User: My target is a DUF3055 domain-containing protein from Aneurinibacillus: MEYLFDEMEEAMTRYVCLATEENRYDFSLVYSKLFQGKSFVTCLQSGKALLLCHDDLHNEEYWVSGLKVAEQDVEAMKAFFTTALPAFAPAVSQY

My starting design is a 92-residue minibinder: SRALREVTKVLKKLLDIFQRFRANGQHLSPDEIKEFIKELQELVDILKKYGFDPVYTNNAESKLNALKKHPNDLKATQDAFAAVLLVLFVIQ

Computed backbone of the complex, before any changes:
């Protein structure tokens, strides 16, 4: 057995269950410094995951397809992510 | 599988570059950026060759192209590393 990557971190995690007229979207969001200013967003139903920040919401092809968001739910989901995702900011070294 | 072995080989090189980036206060030299672009291009090519999910392949290629265009931009470098980390954790 070989470790390709092995990191331990304390990070804020948010669990949210969303209901629309026809669908459920249950996410975990991990807010970690490892992910370069993006949140690790996992859909708990499908196991699909993406790294997302505010800037990525403009690329609907990426997150709508990547998280399997139904077309009728896109606007509601965009509103949710607008408040849930971090604004992208690079980490600053403290030397 | 052969596909995962090829992806893993390139990921090891990319993770080494990532650890240098982190160790150097989120900085890569011009030669290290050229190395990163080369290895990230190889990752994208392997993902296309074996038909991995285009969500991840297209994301990695998009960040590679942005990095080529702005090789001194910290945001472009961070986005490209995020694309690598995403492949690492989700590609099966």
């Amino acid at each position: 057995m070989e470790y390709l990557f092995d990191e331990m971190e304390e990070a804020m995690t948010r669990y949210v269950c969303l209901a629309t007229e026809e669908n459920r979207y249950d996410f975990s969001l991990v807010y970690s410094k490892l992910f370069q200013g993006k949140s690790f967003v996992t859909c708990l139903q499908s196991g699909k995951a993406l790294l997302l920040c505010h800037d990525d919401l403009h690329n609907e092809e990426y997150w709508v397809s990547g998280l399997k968001v139904a077309e009728q739910d896109v606007e509601a989901m965009k509103a949710f992510f607008t408040t849930a995702l971090p604004a992208f900011a690079p980490a600053v070294s403290q030397y | 599988s052969r596909a995962l072995r090829e992806v893993t080989k390139v990921l090891k090189k990319l993770l080494d570059i990532f650890q240098r980036f982190r160790a150097n206060g989120q900085h890569l030299s011009p030669d290290e950026i050229k190395e990163f672009i080369k290895e990230l291009q190889e990752l994208v090519d392997i993902l296309k060759k074996y038909g991995f999910d285009p969500v991840y392949t297209n994301n990695a290629e998009s960040k590679l192209n942005a990095l080529k265009k702005h090789p001194n931009d910290l945001k472009a470098t961070q986005d490209a590393f995020a694309a690598v980390l995403l492949v690492l954790f989700v590609i099966q």

How does it sit?

Advisor: Binder helices 1 and 4 cover a hydrophobic patch formed by target L4, F5, L34, F35 and F40. Helix 4 also meets target L50 and L51, while helix 3 rests against target Y62. Salt bridges reach target E2, E7, K38, K48, D55 and D56. All structures and outcomes here are computed, not measured.

User: Binder H27, in a loop, has no stable contact, while K75 in helix 4 pairs with target D55 and touches F88. Should I expect H27F with K75R to boost binding?

Advisor: Yes, a boost is predicted, making this variant the running best. F27 lies against target Q94 and Y95, and binder P30 and N72 also engage that tail. R75 keeps target F88 but loses the salt bridge. Gripping the tail may explain the gain, though neither mutation is tested alone.

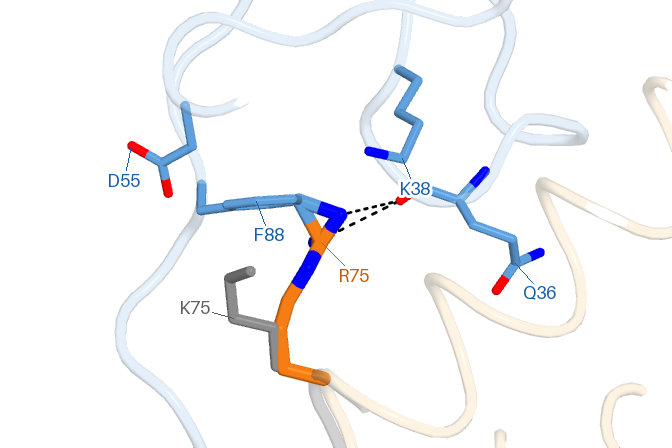
K75R near target D55 and F88, with the old side chain gray, the new one orange and target residues blue. Throughout, dashed lines are the polar contacts of just the one model drawn; the text goes by what most predictions agree on, which may be fewer bonds.

User: Binder F27 touches target Q94 and Y95, and L86 in helix 4 touches target L50 and L51. Is F27H with L86E harmful or helpful?

Advisor: Neither, apparently: predicted binding is similar, so the running best stays. H27 trades its packing for a hydrogen bond to the target Q94 backbone. E86 keeps leucine's contacts and adds hydrogen bonds to target Y62 and the L51 backbone. A loss and a gain may be cancelling.

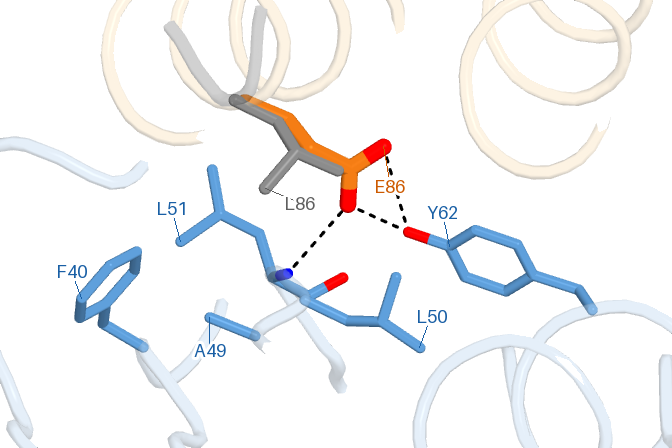
L86E beside target L50, L51 and Y62.

User: In helix 4, binder L85 touches target L34, and F89 touches target F5, L34, F35 and F40. Does L85M with F89M give better affinity than the running best has?

Advisor: No, poorer predicted affinity. M85 shifts to target F5, and M89 keeps only F40. Flexible methionine probably fills this aromatic patch less well than a broad ring.

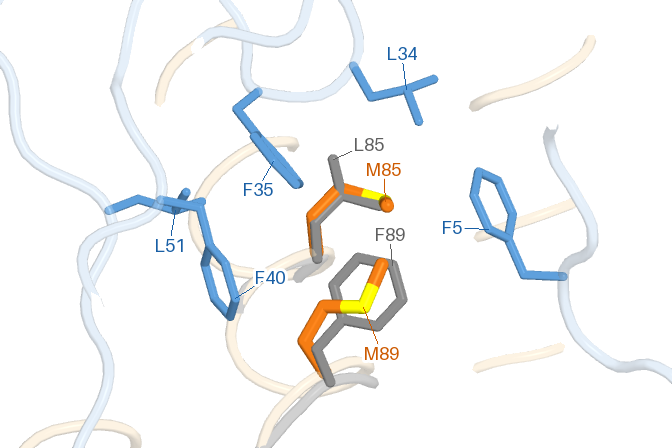
F89M and L85M among target F5, L34, F35 and F40.

User: Binder L74 in helix 4 shares a backbone hydrogen bond with target V92, and F89 sits in the hydrophobic patch. Determine whether binding rises after L74F with F89L.

Advisor: No, it falls in the prediction. F74 loses that bond, and L89 holds target F35 and F40 but releases F5 and L34. Leucine may be too small here, though the loosened target tail could also matter.

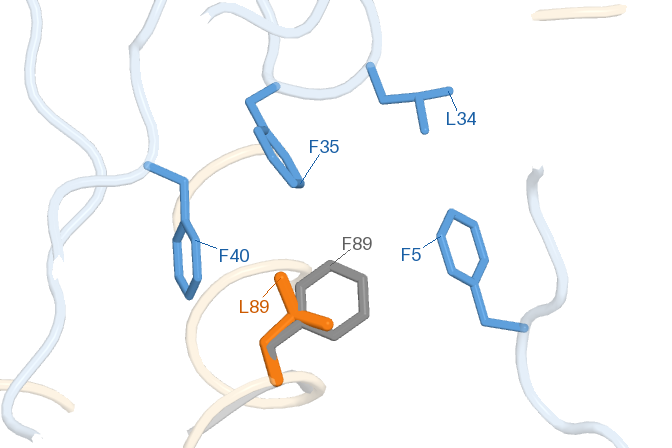
F89L facing target F5, L34, F35 and F40.

User: Binder T8 in helix 1 touches target L4, L86 touches target L50 and L51, and V90 in helix 4 grazes target A49. Are T8R, L86E and V90T together harmful or helpful to the complex?

Advisor: Helpful, by prediction, and all three enter the running best. R8 still touches target L4, T90 settles against A49, and E86 again hydrogen-bonds to Y62 and the L51 backbone. Glutamate plausibly suits the site because its stem packs while its tip accepts hydrogen bonds, but its own contribution is not isolated.

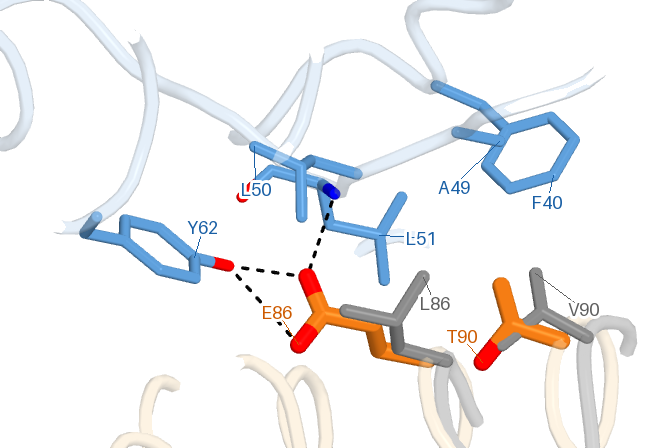
L86E and V90T near target A49, L50, L51 and Y62.

User: Binder Q78 in helix 4 touches target Q36 and F88, and E86 bonds to target L51 and Y62. Should I expect Q78S with E86F to boost binding?

Advisor: No, expect a decline. The shorter S78 keeps F88 but loses Q36. F86 still contacts target L50 and L51 but cannot make glutamate's hydrogen bonds, suggesting that hydrophobic bulk does not replace them.

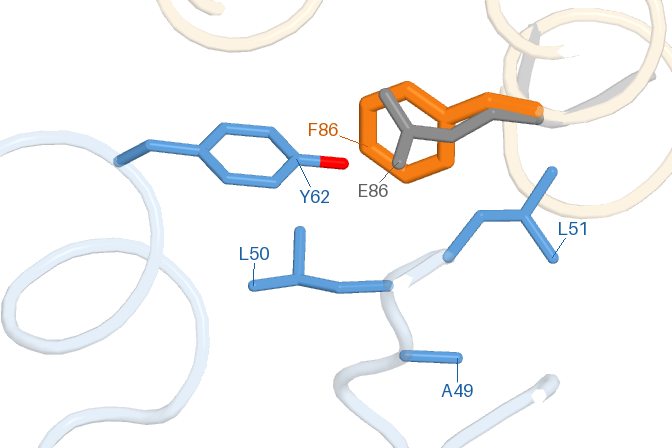
E86F against target L50, L51 and Y62.

User: Binder F21 in helix 1 brushes target Q36 and Q94. Y56 in helix 3 touches target L50 and hydrogen-bonds to the A49 backbone. Is F21I with Y56F harmful or helpful?

Advisor: Harmful, apparently, with a large predicted drop. I21 has no lasting contact, and F56 keeps L50 but lacks the hydroxyl for that bond. These modest changes do not readily explain the size; F21 might support the binder's own fold.

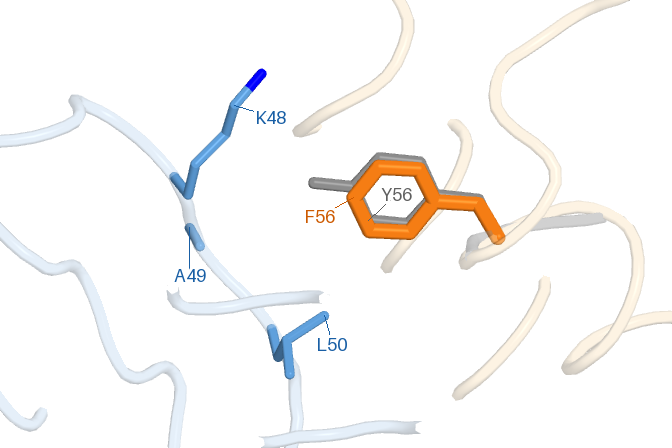
Y56F next to target A49 and L50.

User: Binder F18 in helix 1 touches target F5, L34 and Q36. E86 bonds to target L51 and Y62, and F89 touches target F5, F35 and F40. Do F18R, E86Y and F89L give better affinity than the running best has?

Advisor: No, far poorer predicted affinity. R18 swaps its packing for a hydrogen bond to the target L34 backbone. Y86 packs broadly but bonds to the target A49 backbone instead of glutamate's partners. L89 and binder L15 both lose target F5. Stripping rings from this hydrophobic patch while adding a charge is a likely cause.

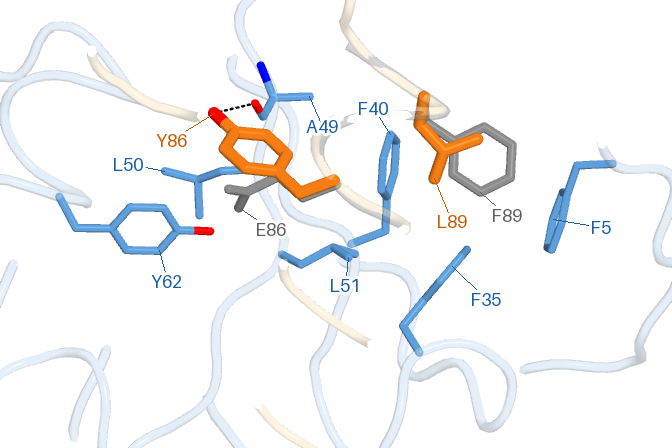
E86Y and F89L with target F5, F35, F40, A49, L51 and Y62.

User: Binder R22 in helix 1 forms a salt bridge with target E7, and A82 in helix 4 touches target K38. Determine whether binding rises after R22M with A82T.

Advisor: No, it is predicted to fall. Neutral M22 loses the bridge. T82 adds target Q36, while binder F18 loses Q36 and L85 loses target L34. Either the missing charge or crowding by threonine could be responsible.

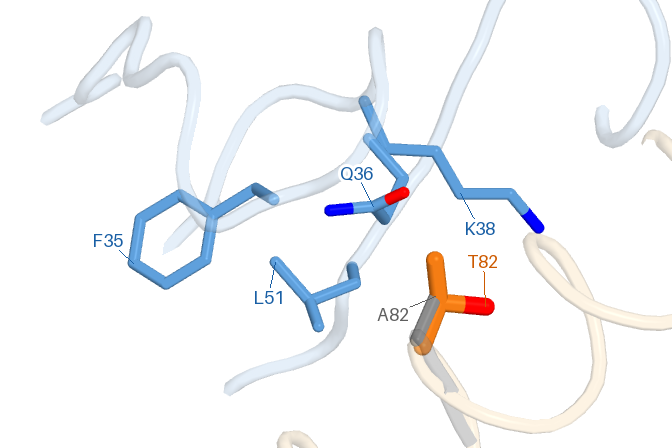
A82T beside target Q36 and K38.

User: Binder L28, in a loop, skims target Q94 and Y95. In the running best, R75 pairs with target D55, bonds to the F88 backbone and touches F88 and P90. Is L28F with R75E harmful or helpful to the complex?

Advisor: Harmful, as modelled. F28 gains a backbone hydrogen bond to target Q94, but E75 gives up arginine's contacts and puts a negative charge near target D55. Repulsion probably contributes.

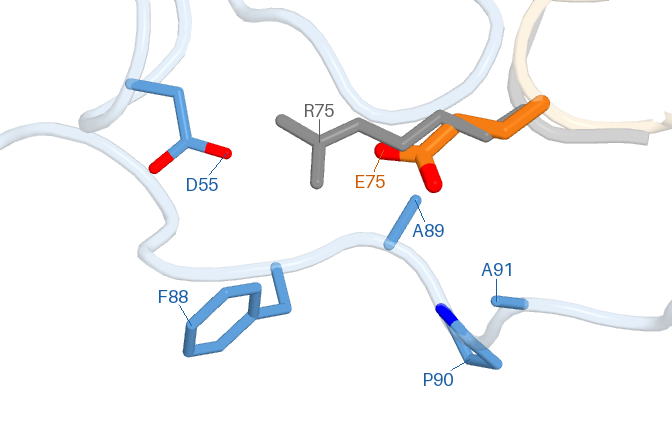
R75E near target D55, F88 and P90.

User: Binder Y56 touches target L50 and bonds to the A49 backbone, while T77 in helix 4 hydrogen-bonds to target Q94. Should I expect Y56H with T77I to boost binding?

Advisor: Yes, a boost is likely by the prediction, and both join the running best. H56 only grazes its old partners, I77 rests against target Q94, and binder R75 gains target A91. Closer packing along the tail may be the benefit. Tyrosine's hydrogen bond appears dispensable, so its loss alone is unlikely to explain the drop with F21I and Y56F.

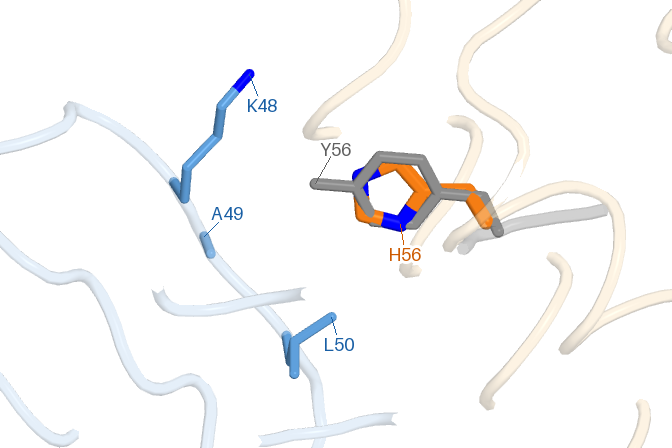
Y56H by target A49 and L50.

User: Binder F18 touches target F5, L34 and Q36, and Q78 touches target Q36 and F88. Is F18Q with Q78T harmful or helpful?

Advisor: Harmful, apparently, for predicted binding. Q18 merely brushes Q36, and T78 loses F88. Helix 1 also loses contacts with target L4, F5 and E7, suggesting that the ring at 18 helps seat that helix.

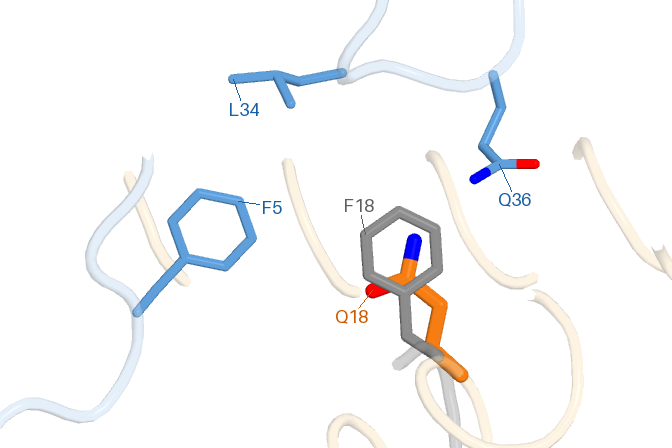
F18Q facing target F5, L34 and Q36.

User: Binder L28 now makes a backbone hydrogen bond with target Q94, as L74 does with target V92. Does L28K with L74E give better affinity than the running best has?

Advisor: No, poorer computed affinity. Both bonds disappear, and binder F27 and P30 let go of the target tail. Although those bonds use the backbone, the leucines may hold it in a shape that charged residues disturb.

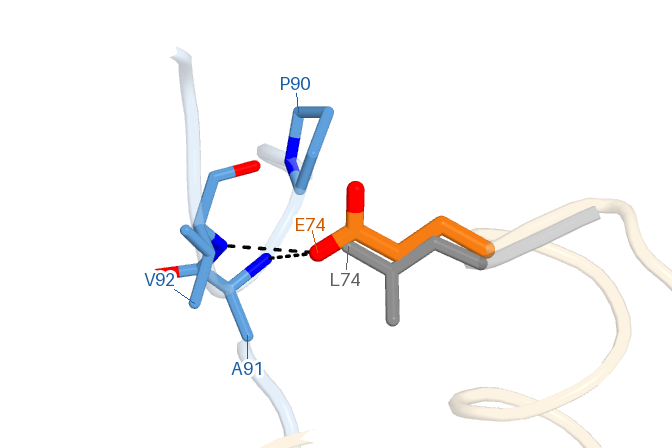
L74E near target A91 and V92.

User: Binder D73, in a loop, grazes target A91 and V92. L74 bonds to target V92, and E86 to target L51 and Y62. Determine whether binding rises after D73T, L74F and E86L.

Advisor: No, the modelled binding falls. T73 stays peripheral, and F74 this time keeps the backbone bond while contacting target V92, S93 and Q94. L86 retains packing on target L50 and L51 but loses the hydrogen bonds, which is the most visible likely cost.

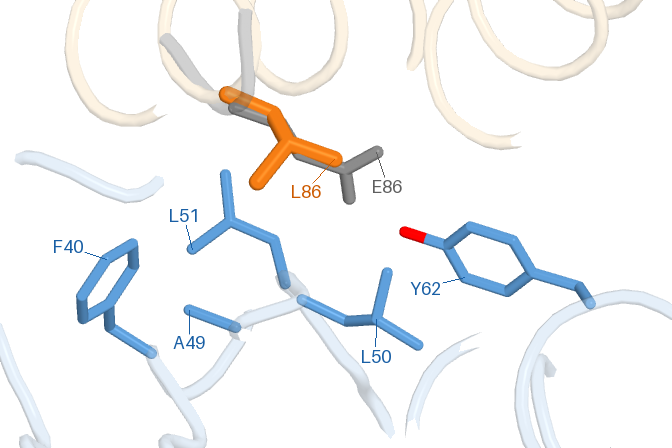
E86L beside target L50, L51 and Y62.

User: Binder R22 pairs with target E7, N59 in helix 3 touches target Y62, and L88 in helix 4 touches target L4 and F5. Are R22K, N59S and L88V together harmful or helpful to the complex?

Advisor: Harmful, according to the prediction. K22 preserves the salt bridge and S59 still meets Y62, but V88 loses L4 and scarcely reaches F5. Valine may be too short, though the others could share the cost.

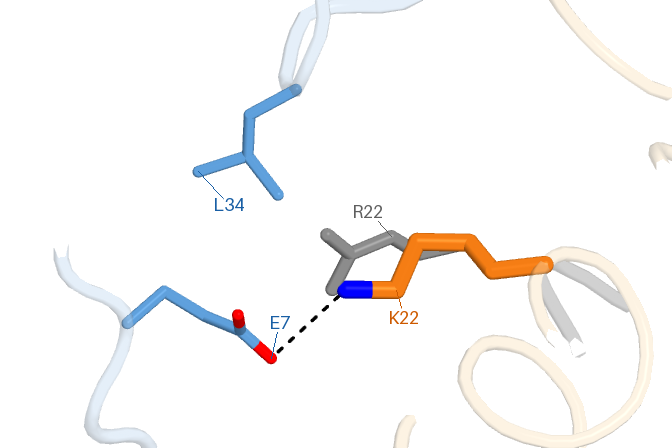
R22K with target E7 and L34.

User: Binder Q26, in a loop, hydrogen-bonds to target Q36, and D73 grazes target A91 and V92. Should I expect Q26M with D73L to boost binding?

Advisor: No, expect essentially no change, so the running best stays. M26 loses the bond, though binder Q78 forms one to target Q36. L73 packs against target A91 and V92, while binder P30 loses target Y95. These trades may balance.

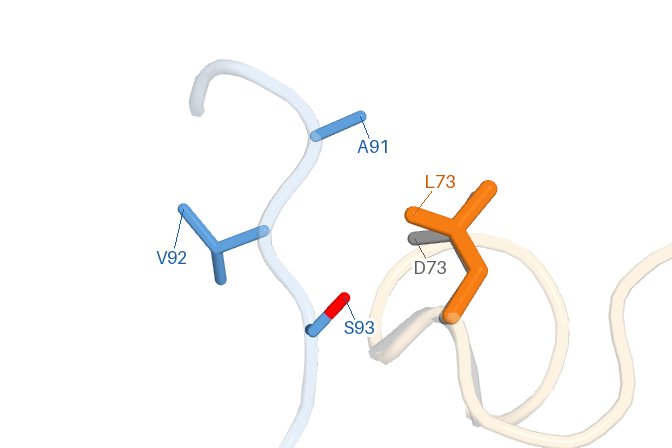
D73L alongside target A91, V92 and S93.

User: Which design is best overall?

Advisor: The one carrying T8R, H27F, Y56H, K75R, T77I, L86E and V90T. It is predicted to bind far better than the start, with a confidently modelled interface: SRALREVRKVLKKLLDIFQRFRANGQFLSPDEIKEFIKELQELVDILKKYGFDPVHTNNAESKLNALKKHPNDLRAIQDAFAAVLEVLFTIQ

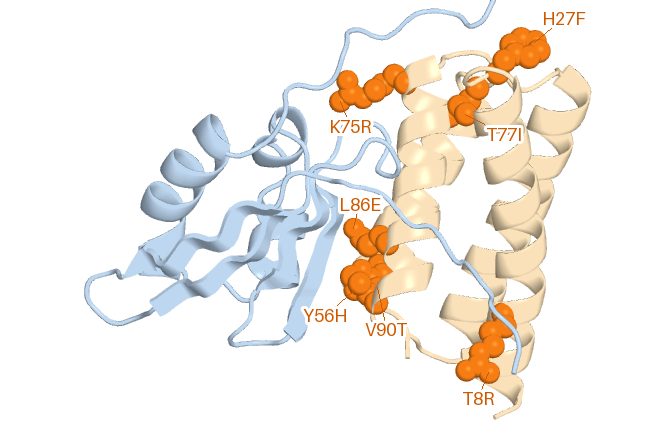
The final complex, with the target pale blue, the binder pale orange and side chains changed from the start as orange spheres.

User: What does this target want from a binder?

Advisor: The predictions favor aromatic rings at binder 18 and 89, with leucines at 85 and 88, over target L4, F5, L34, F35 and F40. They favor glutamate at binder 86, bonding to target Y62 and the L51 backbone, and positive residues at binder 22 and 75, facing target E7 and D55. Along the target's V92 to Y95 tail, they favor hydrophobic binder residues: F27, L28, L74 and I77.

They disfavor smaller or polar replacements on the hydrophobic patch, a nonpolar residue at binder 86, a negative charge at 75, and charges at 28 and 74. Binder F21 also seems worth keeping. Because every variant combines mutations, each preference is an inference.